The target is a bacterial HEPN domain-containing protein: MRDETLEWIQKAEGDFASATREIRARKNRNEDSACFHCQQCIEKYLKAMLVEKNIQFPKTHDLGILLDLLLKSSADMEIFRDGMALLTDYAVVFRYPGESATKEQSRESYLKCIEIRASIRDKLKLS

The starting binder is a nanobody (VHH): EVQLVESGGGLVQAGGSLRLSCAASGFTSIPYSMDWYRQAPGKQRVVVASIFDSGITLYSNSVKGRFTISRDNAKNTVYLQMNSLKPEDTAVYYCAAFVEISGGIYKLYWGQGTQVTVSS

Backbone model:
């Protein structure tokens, strides 16, 4: 595995830990932060896959764009498109005043995050 | 050495119940979360339920209301009570633990899995 791939994974795990800290909190939970870190986790995992496959990618937070680049070699990941769209939307919409994530939306983001993360880790042959 | 050992799988008829156990050992700190995943033949591994060190639980929509995740801290064991089982619940069930092993360094541990088969 390339050193750059490992660096992306390490950063992705930091975002996952941040999302997990928010979801596990009983008080003062930041639902917007949980959604943000779930999206960031998956973004960095997708970039890790692209680096490992030597595929160039744009600077973007749109998980669908990164997924499109991977489908040629990992067509089975299409099943995650709707989850990735949800993660992308929640990470952007809740960063601005006037809207905040609900408890249900942050929990939904987290469940999508752990499913997609587990799949990518398996494809990268990670434990 | 960190180990997760699942047990309690088997063959059960539709409408029946099973209780899975995941015995955890070798952890130097309490995991942030313990999860149950399942993988049906030819399918992606998907999350079923999670329990956090705070006691908060999460469930996938497909099992909500039928499955209950719980923990016994004295035994270092996490359980999945599965009621009203359906043939669609047939899968290998995996226990997983998310742990901070050092400041800012995290690891995901997996068990070997236990087979659950639900016949009609």
């Amino acid at each position: 595995m390339r050193d750059e791939t490992l660096e992306w994974i390490q950063k992705a795990e930091g975002d996952f830990a941040s999302a997990t800290r928010e979801i596990r909190a009983r008080k003062n939970r930041n639902e917007d932060s949980a959604c943000f870190h779930c999206q960031q986790c998956i973004e960095k995992y997708l970039k890790a896959m692209l680096v490992e496959k030597n595929i160039q990618f744009p600077k973007t937070h749109d998980l669908g764009i990164l997924l499109d680049l991977l489908l040629k070699s990992s067509a089975d990941m299409e099943i995650f498109r709707d989850g990735m769209a949800l993660l992308t939307d929640y990470a952007v919409v809740f960063r601005y005043p006037g809207e905040s994530a609900t408890k249900e939306q942050s929990r939904e983001s987290y469940l999508k995050c752990i499913e997609i993360r587990a799949s990518i880790r398996d494809k990268l042959k990670l434990s | 050495e960190v180990q997760l050992v699942e047990s309690g799988g088997g063959l059960v008829q539709a409408g029946g119940s099973l209780r899975l156990s995941c015995a955890a050992s070798g952890f130097t700190s309490i995991p942030y979360s313990m999860d149950w995943y399942r993988q049906a033949p030819g399918k992606q591994r998907v999350v079923v339920a999670s329990i956090f060190d705070s006691g908060i639980t999460l469930y996938s929509n497909s099992v909500k209301g039928r499955f209950t995740i719980s923990r016994d801290n004295a035994k270092n064991t996490v359980y999945l009570q599965m009621n009203s089982l359906k043939p669609e619940d047939t899968a290998v069930y995996y226990c997983a633990a998310f742990v901070e092993i050092s400041g800012g360094i995290y690891k995901l541990y997996w068990g070997q899995g236990t087979q659950v088969t639900v016949s009609s």

The site is mostly helical. Target residues Phe16, Ala17, Thr20, Ile23, Tyr110 and Ile114 form a largely nonpolar patch, bordered by arginines including Arg21, Arg24, Arg107 and Arg117. The nanobody meets it with its framework and its three binding loops, CDR1, CDR2 and CDR3. Numbering is sequential along each chain and follows no antibody scheme.

Nothing here comes from an assay: structures and effects on binding are all computed. Each step makes one swap in the working design, the best-ranked binder so far.

Step 1. In CDR3, Tyr106 rests on the target's Ala17 and hydrogen-bonds to its Arg21. What does Y106R do?

Result: A large predicted loss, so the starting design stays. The variant cannot be placed reliably on the target. Arginine removes the aromatic ring and probably brings a repelling positive charge close to target Arg21.

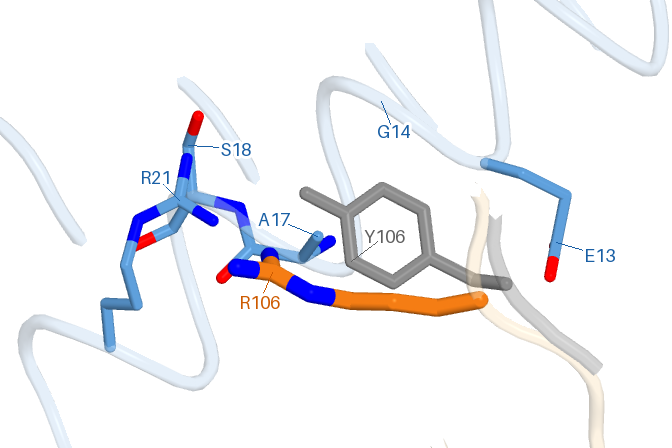
Y106R beside target Glu13, Ala17 and Arg21, with the old side chain gray, the new one orange and target residues blue. In every panel, a dashed line is a polar contact in that particular model; a bond that most other predictions lack is treated as absent in the text.

Step 2. Tyr32 in CDR1 lies against target Thr20, Arg21 and Arg24. How does Y32M fare?

Result: The predicted gain is large, and this becomes the working design. Met32 touches target Thr20, while binder Trp110 loses contact with target Ser127. These contacts do not explain the gain, though a flexible side chain may fit more easily than a rigid ring.

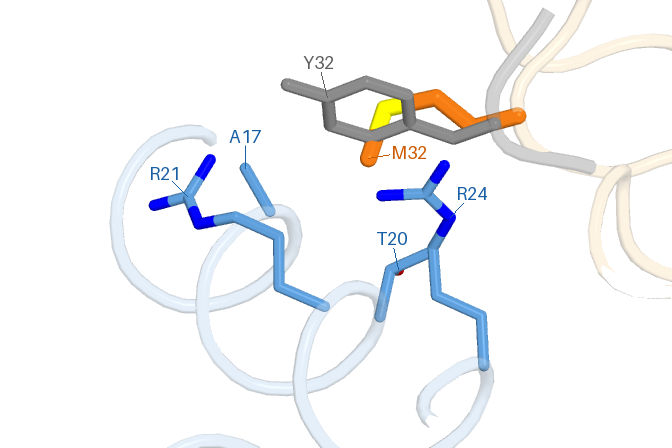
Y32M with target Ala17, Thr20, Arg21 and Arg24.

Step 3. Binder Tyr106 now contacts target Glu13 as well as Ala17, and still hydrogen-bonds to Arg21. What follows from Y106L?

Result: Tyrosine stays, as leucine brings a large predicted loss. Leu106 meets target Phe16 and Thr20, binder Phe52 loses Thr20, and binder Lys64 gains a salt bridge to target Glu104. Both swaps here suggest that the position needs tyrosine's combination of ring and hydroxyl.

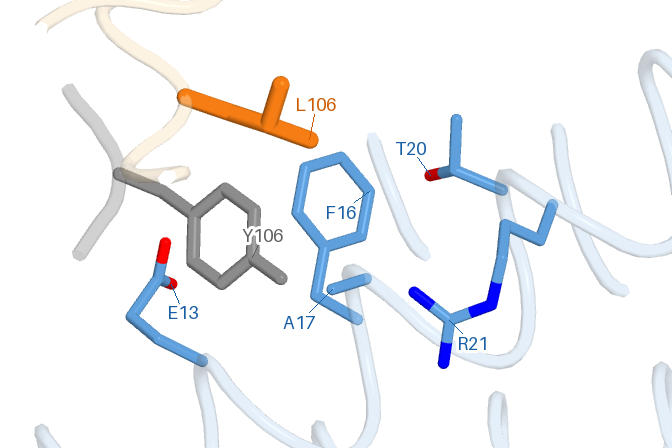
Y106L among target Glu13, Phe16, Ala17, Thr20 and Arg21.

Step 4. Leu58 in CDR2 sits against target Arg107, Tyr110 and Leu111. What is the effect of L58E?

Result: A large predicted loss, and the swap is dropped. The nanobody docks differently, with Glu58 forming salt bridges to target Arg29 and Lys103. A carboxylate probably suits leucine's nonpolar surroundings poorly, and the new charge pairs do not compensate.

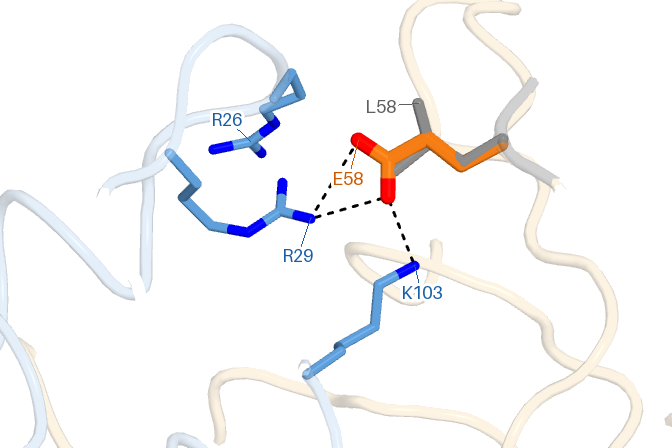
L58E with target Arg26, Arg29 and Lys103.

Step 5. Leu108 in CDR3 only grazes target Arg117, Arg121 and Ser127. How does L108E compare?

Result: Leucine remains, because the predicted loss is large. No dependable binding arrangement emerges. The nearby arginines might seem to invite an acid, and the contacts do not explain why it fares so poorly.

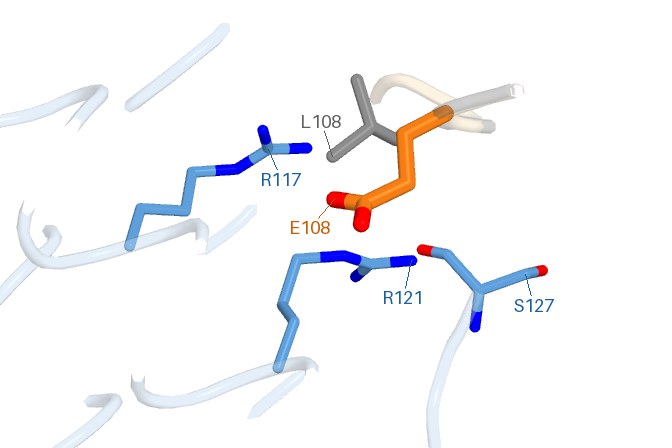
L108E near target Arg117, Arg121 and Ser127.

Step 6. What happens when L58F replaces the binder leucine that touches target Arg107, Tyr110 and Leu111?

Result: The swap gives a large predicted loss and is set aside. Phe58 keeps those partners and adds target Ile23, so more contact need not mean a better fit. Taken with L58E, this suggests that leucine's size and shape matter alongside its nonpolar character.

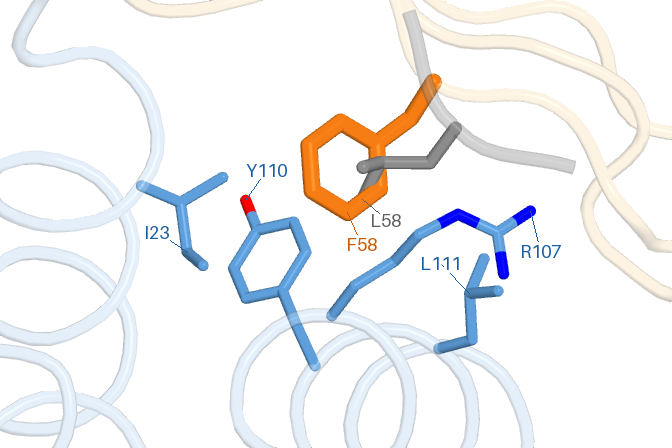
L58F among target Ile23, Arg107, Tyr110 and Leu111.

Step 7. Phe52 in CDR2 nestles among target Thr20, Ile23, Arg24 and Tyr110. What does F52Y do?

Result: One added hydroxyl causes a large predicted loss, and phenylalanine stays. The modelled complex is too uncertain to read. The hydroxyl may lack room, or become buried without a hydrogen-bond partner.

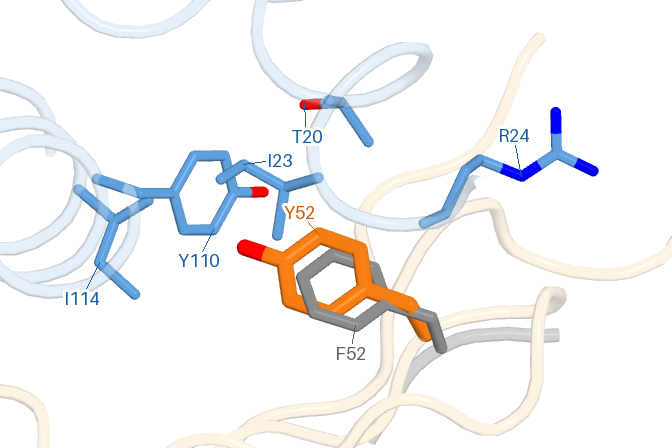
F52Y with target Thr20, Ile23, Arg24 and Tyr110.

Step 8. Ser54 in CDR2 hydrogen-bonds to the backbone of target Arg24. How does S54F fare?

Result: A large predicted loss leaves the working design as it is. Phe54 just brushes target Ile23. Binder Ile56 trades target Arg24 and Arg26 for Arg107, and binder Phe52 loses target Thr20. The ring cannot make serine's hydrogen bond, and its bulk probably displaces the loop.

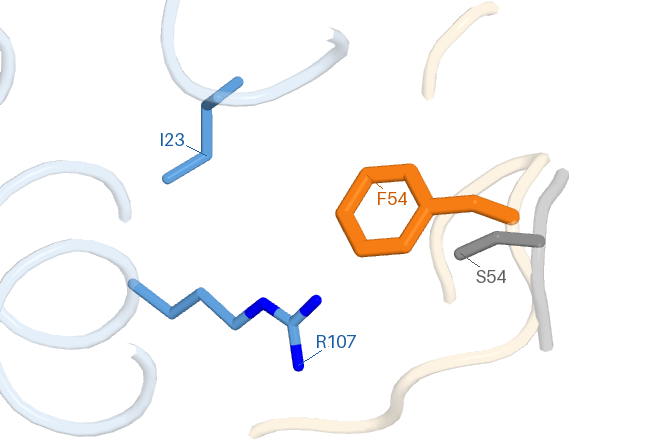
S54F with target Ile23 and Arg107.

Step 9. Asp53 in CDR2 forms a salt bridge with target Arg24. What comes of D53Q?

Result: The predicted loss is large, so aspartate is kept. The variant has no trustworthy placement. Glutamine is longer and neutral, and losing the charge pair is the likely cause.

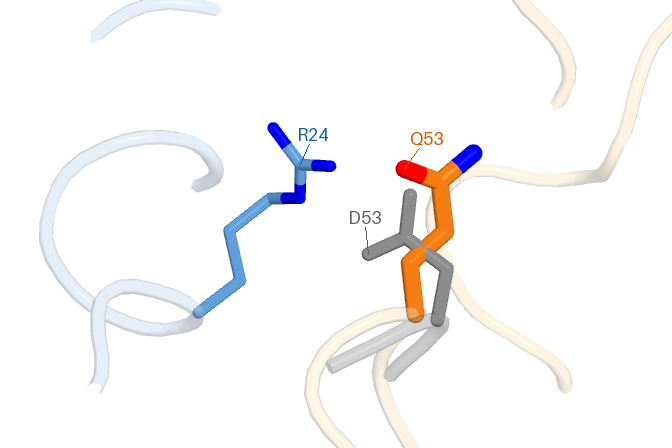
D53Q beside target Arg24.

Step 10. Binder Leu108 still makes only glancing contact with target Arg117, Arg121 and Ser127. What does L108Q do?

Result: A predicted gain, and the swap joins Y32M in the working design. Gln108 hydrogen-bonds to target Arg117 and lies against Ser127, with a backbone hydrogen bond there too. Binder Ser54 also settles against target Arg24. A neutral amide seems to suit this polar edge better than leucine or glutamate.

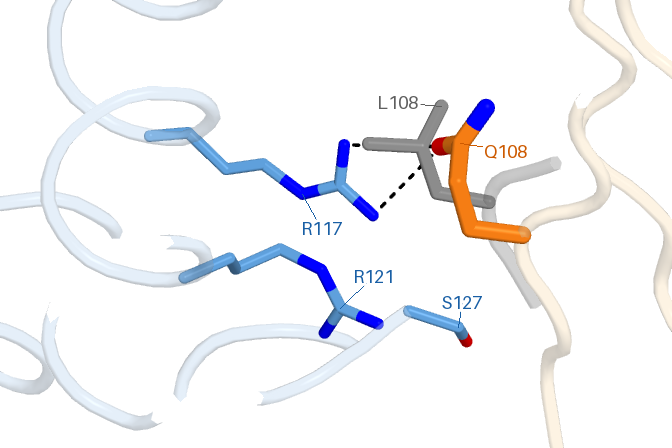
L108Q near target Arg117, Arg121 and Ser127.

Step 11. Binder Ser54 touches target Arg24 and has hydrogen bonds involving backbone with both Arg24 and Arg26. What is the effect of S54D?

Result: Aspartate brings a predicted loss and is not kept. Asp54 forms a salt bridge with target Arg107 as the nanobody takes a different position. Small, neutral serine probably fits against the target backbone in a way that neither replacement can.

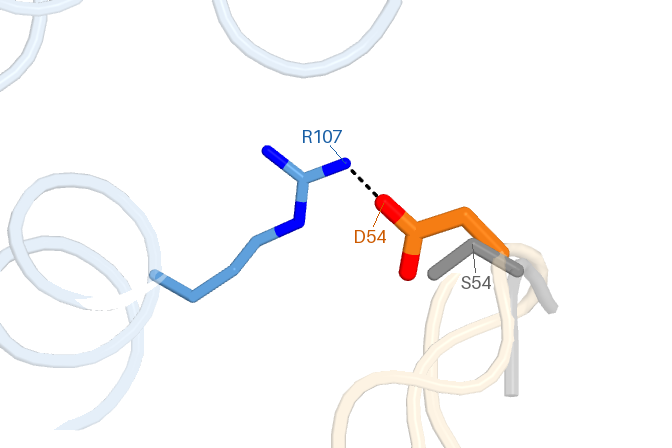
S54D beside target Arg107.

Step 12. Tyr59 in CDR2 has a backbone hydrogen bond with target Arg107. How does Y59Q compare?

Result: The prediction is essentially unchanged, and tyrosine stays. Gln59 makes only faint contact with target Leu111. The tyrosine ring appears to contribute little.

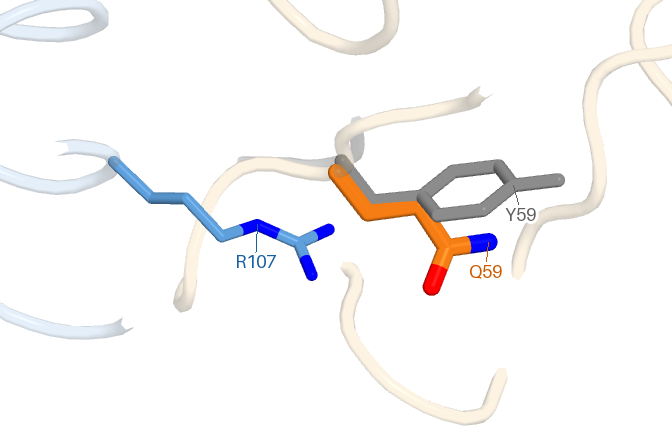
Y59Q beside target Arg107.

Step 13. With Gln108 in the binder, its Phe52 still contacts target Thr20, Ile23, Arg24 and Tyr110. What does F52Y do in this setting?

Result: Again the predicted loss is large, and the swap is dropped. No reliable complex is found, which supports the idea that this pocket tolerates a hydroxyl poorly.

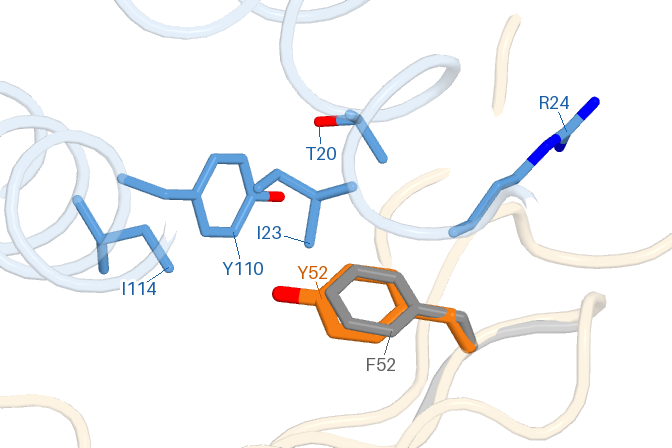
F52Y among target Thr20, Ile23, Arg24, Tyr110 and Ile114.

Step 14. Phe98 in CDR3 rests on target Phe16 and Ala17. What follows from F98W?

Result: A large predicted loss keeps phenylalanine in place. Trp98 holds target Phe16 but exchanges Ala17 for Arg117. Among other shifts, binder Met32 moves from target Arg21 to Arg24, binder Tyr37 loses target Ile114, and binder Gln44 gains a hydrogen bond to target Asp76. The larger ring may nudge the whole interface out of its fit.

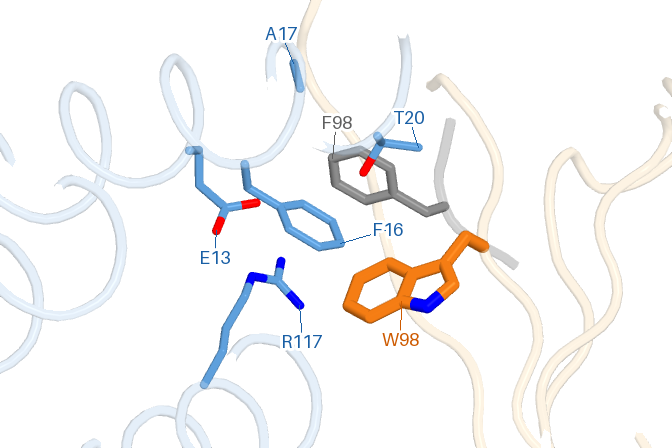
F98W with target Phe16, Ala17, Thr20 and Arg117.

Step 15. Binder Gln108 is hydrogen-bonded to target Arg117 and, through backbone, to Ser127. How does Q108R fare?

Result: Glutamine stays, since arginine gives a large predicted loss. The variant's position is uncertain, but repulsion from target Arg117 and Arg121 is plausible. Glutamate also fares poorly here, so neither charge seems welcome.

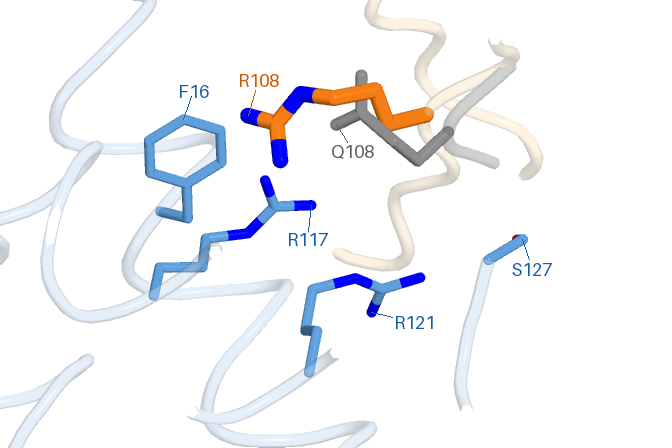
Q108R near target Phe16, Arg117, Arg121 and Ser127.

Step 16. Ile56 in CDR2 leans on target Arg24 and Arg26. What does I56V do?

Result: Neither a clear gain nor a clear loss is predicted, and isoleucine is retained. The shorter Val56 keeps target Arg24 but loses Arg26, suggesting that the latter contact matters little.

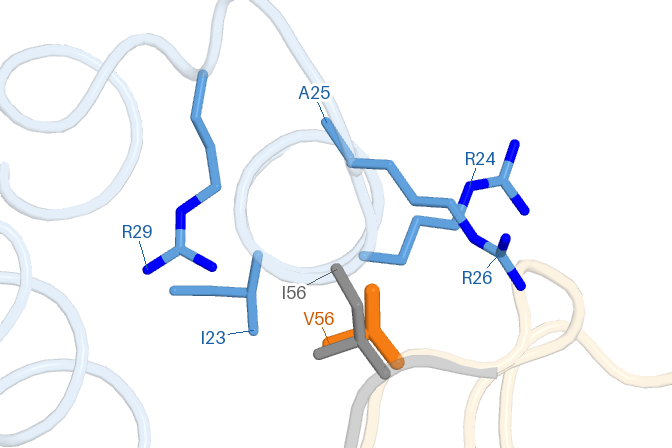
I56V with target Ile23, Arg24 and Arg26.

Step 17. Binder Asp53 lies against target Arg24 and pairs with its charge. What comes of D53Y?

Result: The swap is rejected with a large predicted loss. The variant cannot be docked with confidence. As with glutamine, the missing salt bridge is the likely reason, perhaps worsened by bulk.

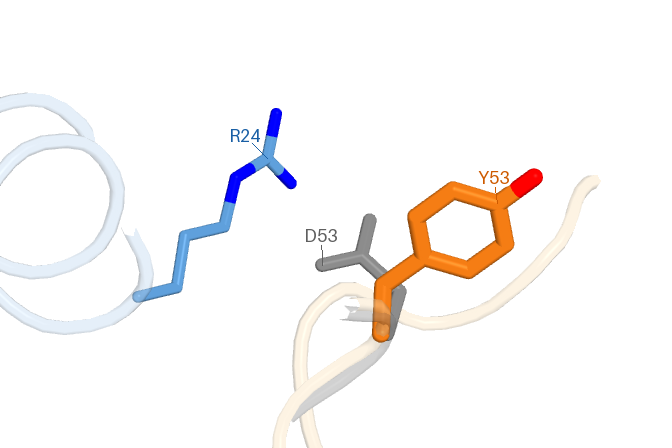
D53Y beside target Arg24.

The best design overall is Y32M + L108Q, a large predicted gain over the start, with a confidently modelled interface.

Its sequence is: EVQLVESGGGLVQAGGSLRLSCAASGFTSIPMSMDWYRQAPGKQRVVVASIFDSGITLYSNSVKGRFTISRDNAKNTVYLQMNSLKPEDTAVYYCAAFVEISGGIYKQYWGQGTQVTVSS

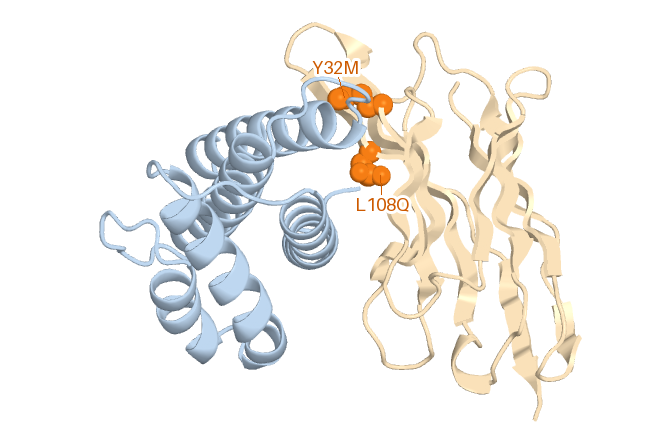
The final complex, with the target pale blue, the binder pale orange and the side chains of Y32M + L108Q as orange spheres.

Against this target, the predictions favor closely fitted nonpolar side chains at the center: binder Phe52 against target Thr20, Ile23 and Tyr110, binder Leu58 against target Ile23, Arg107 and Tyr110, and binder Phe98 against target Phe16 and Ala17. At binder position 32, they prefer methionine to tyrosine.

Around this center, they favor specific partners for the target's arginines: an acidic Asp53 for Arg24, a small Ser54 for the backbone there, an aromatic, hydrogen-bonding Tyr106 for Arg21, and a neutral Gln108 for Arg117. Binder positions 56 and 59 look more tolerant, each on the evidence of one swap. The predictions disfavor added bulk at binder positions 54, 58 and 98, a hydroxyl at 52, removal of the acid at 53, and new charges at 54, 58, 106 or 108, even where an opposite charge lies nearby.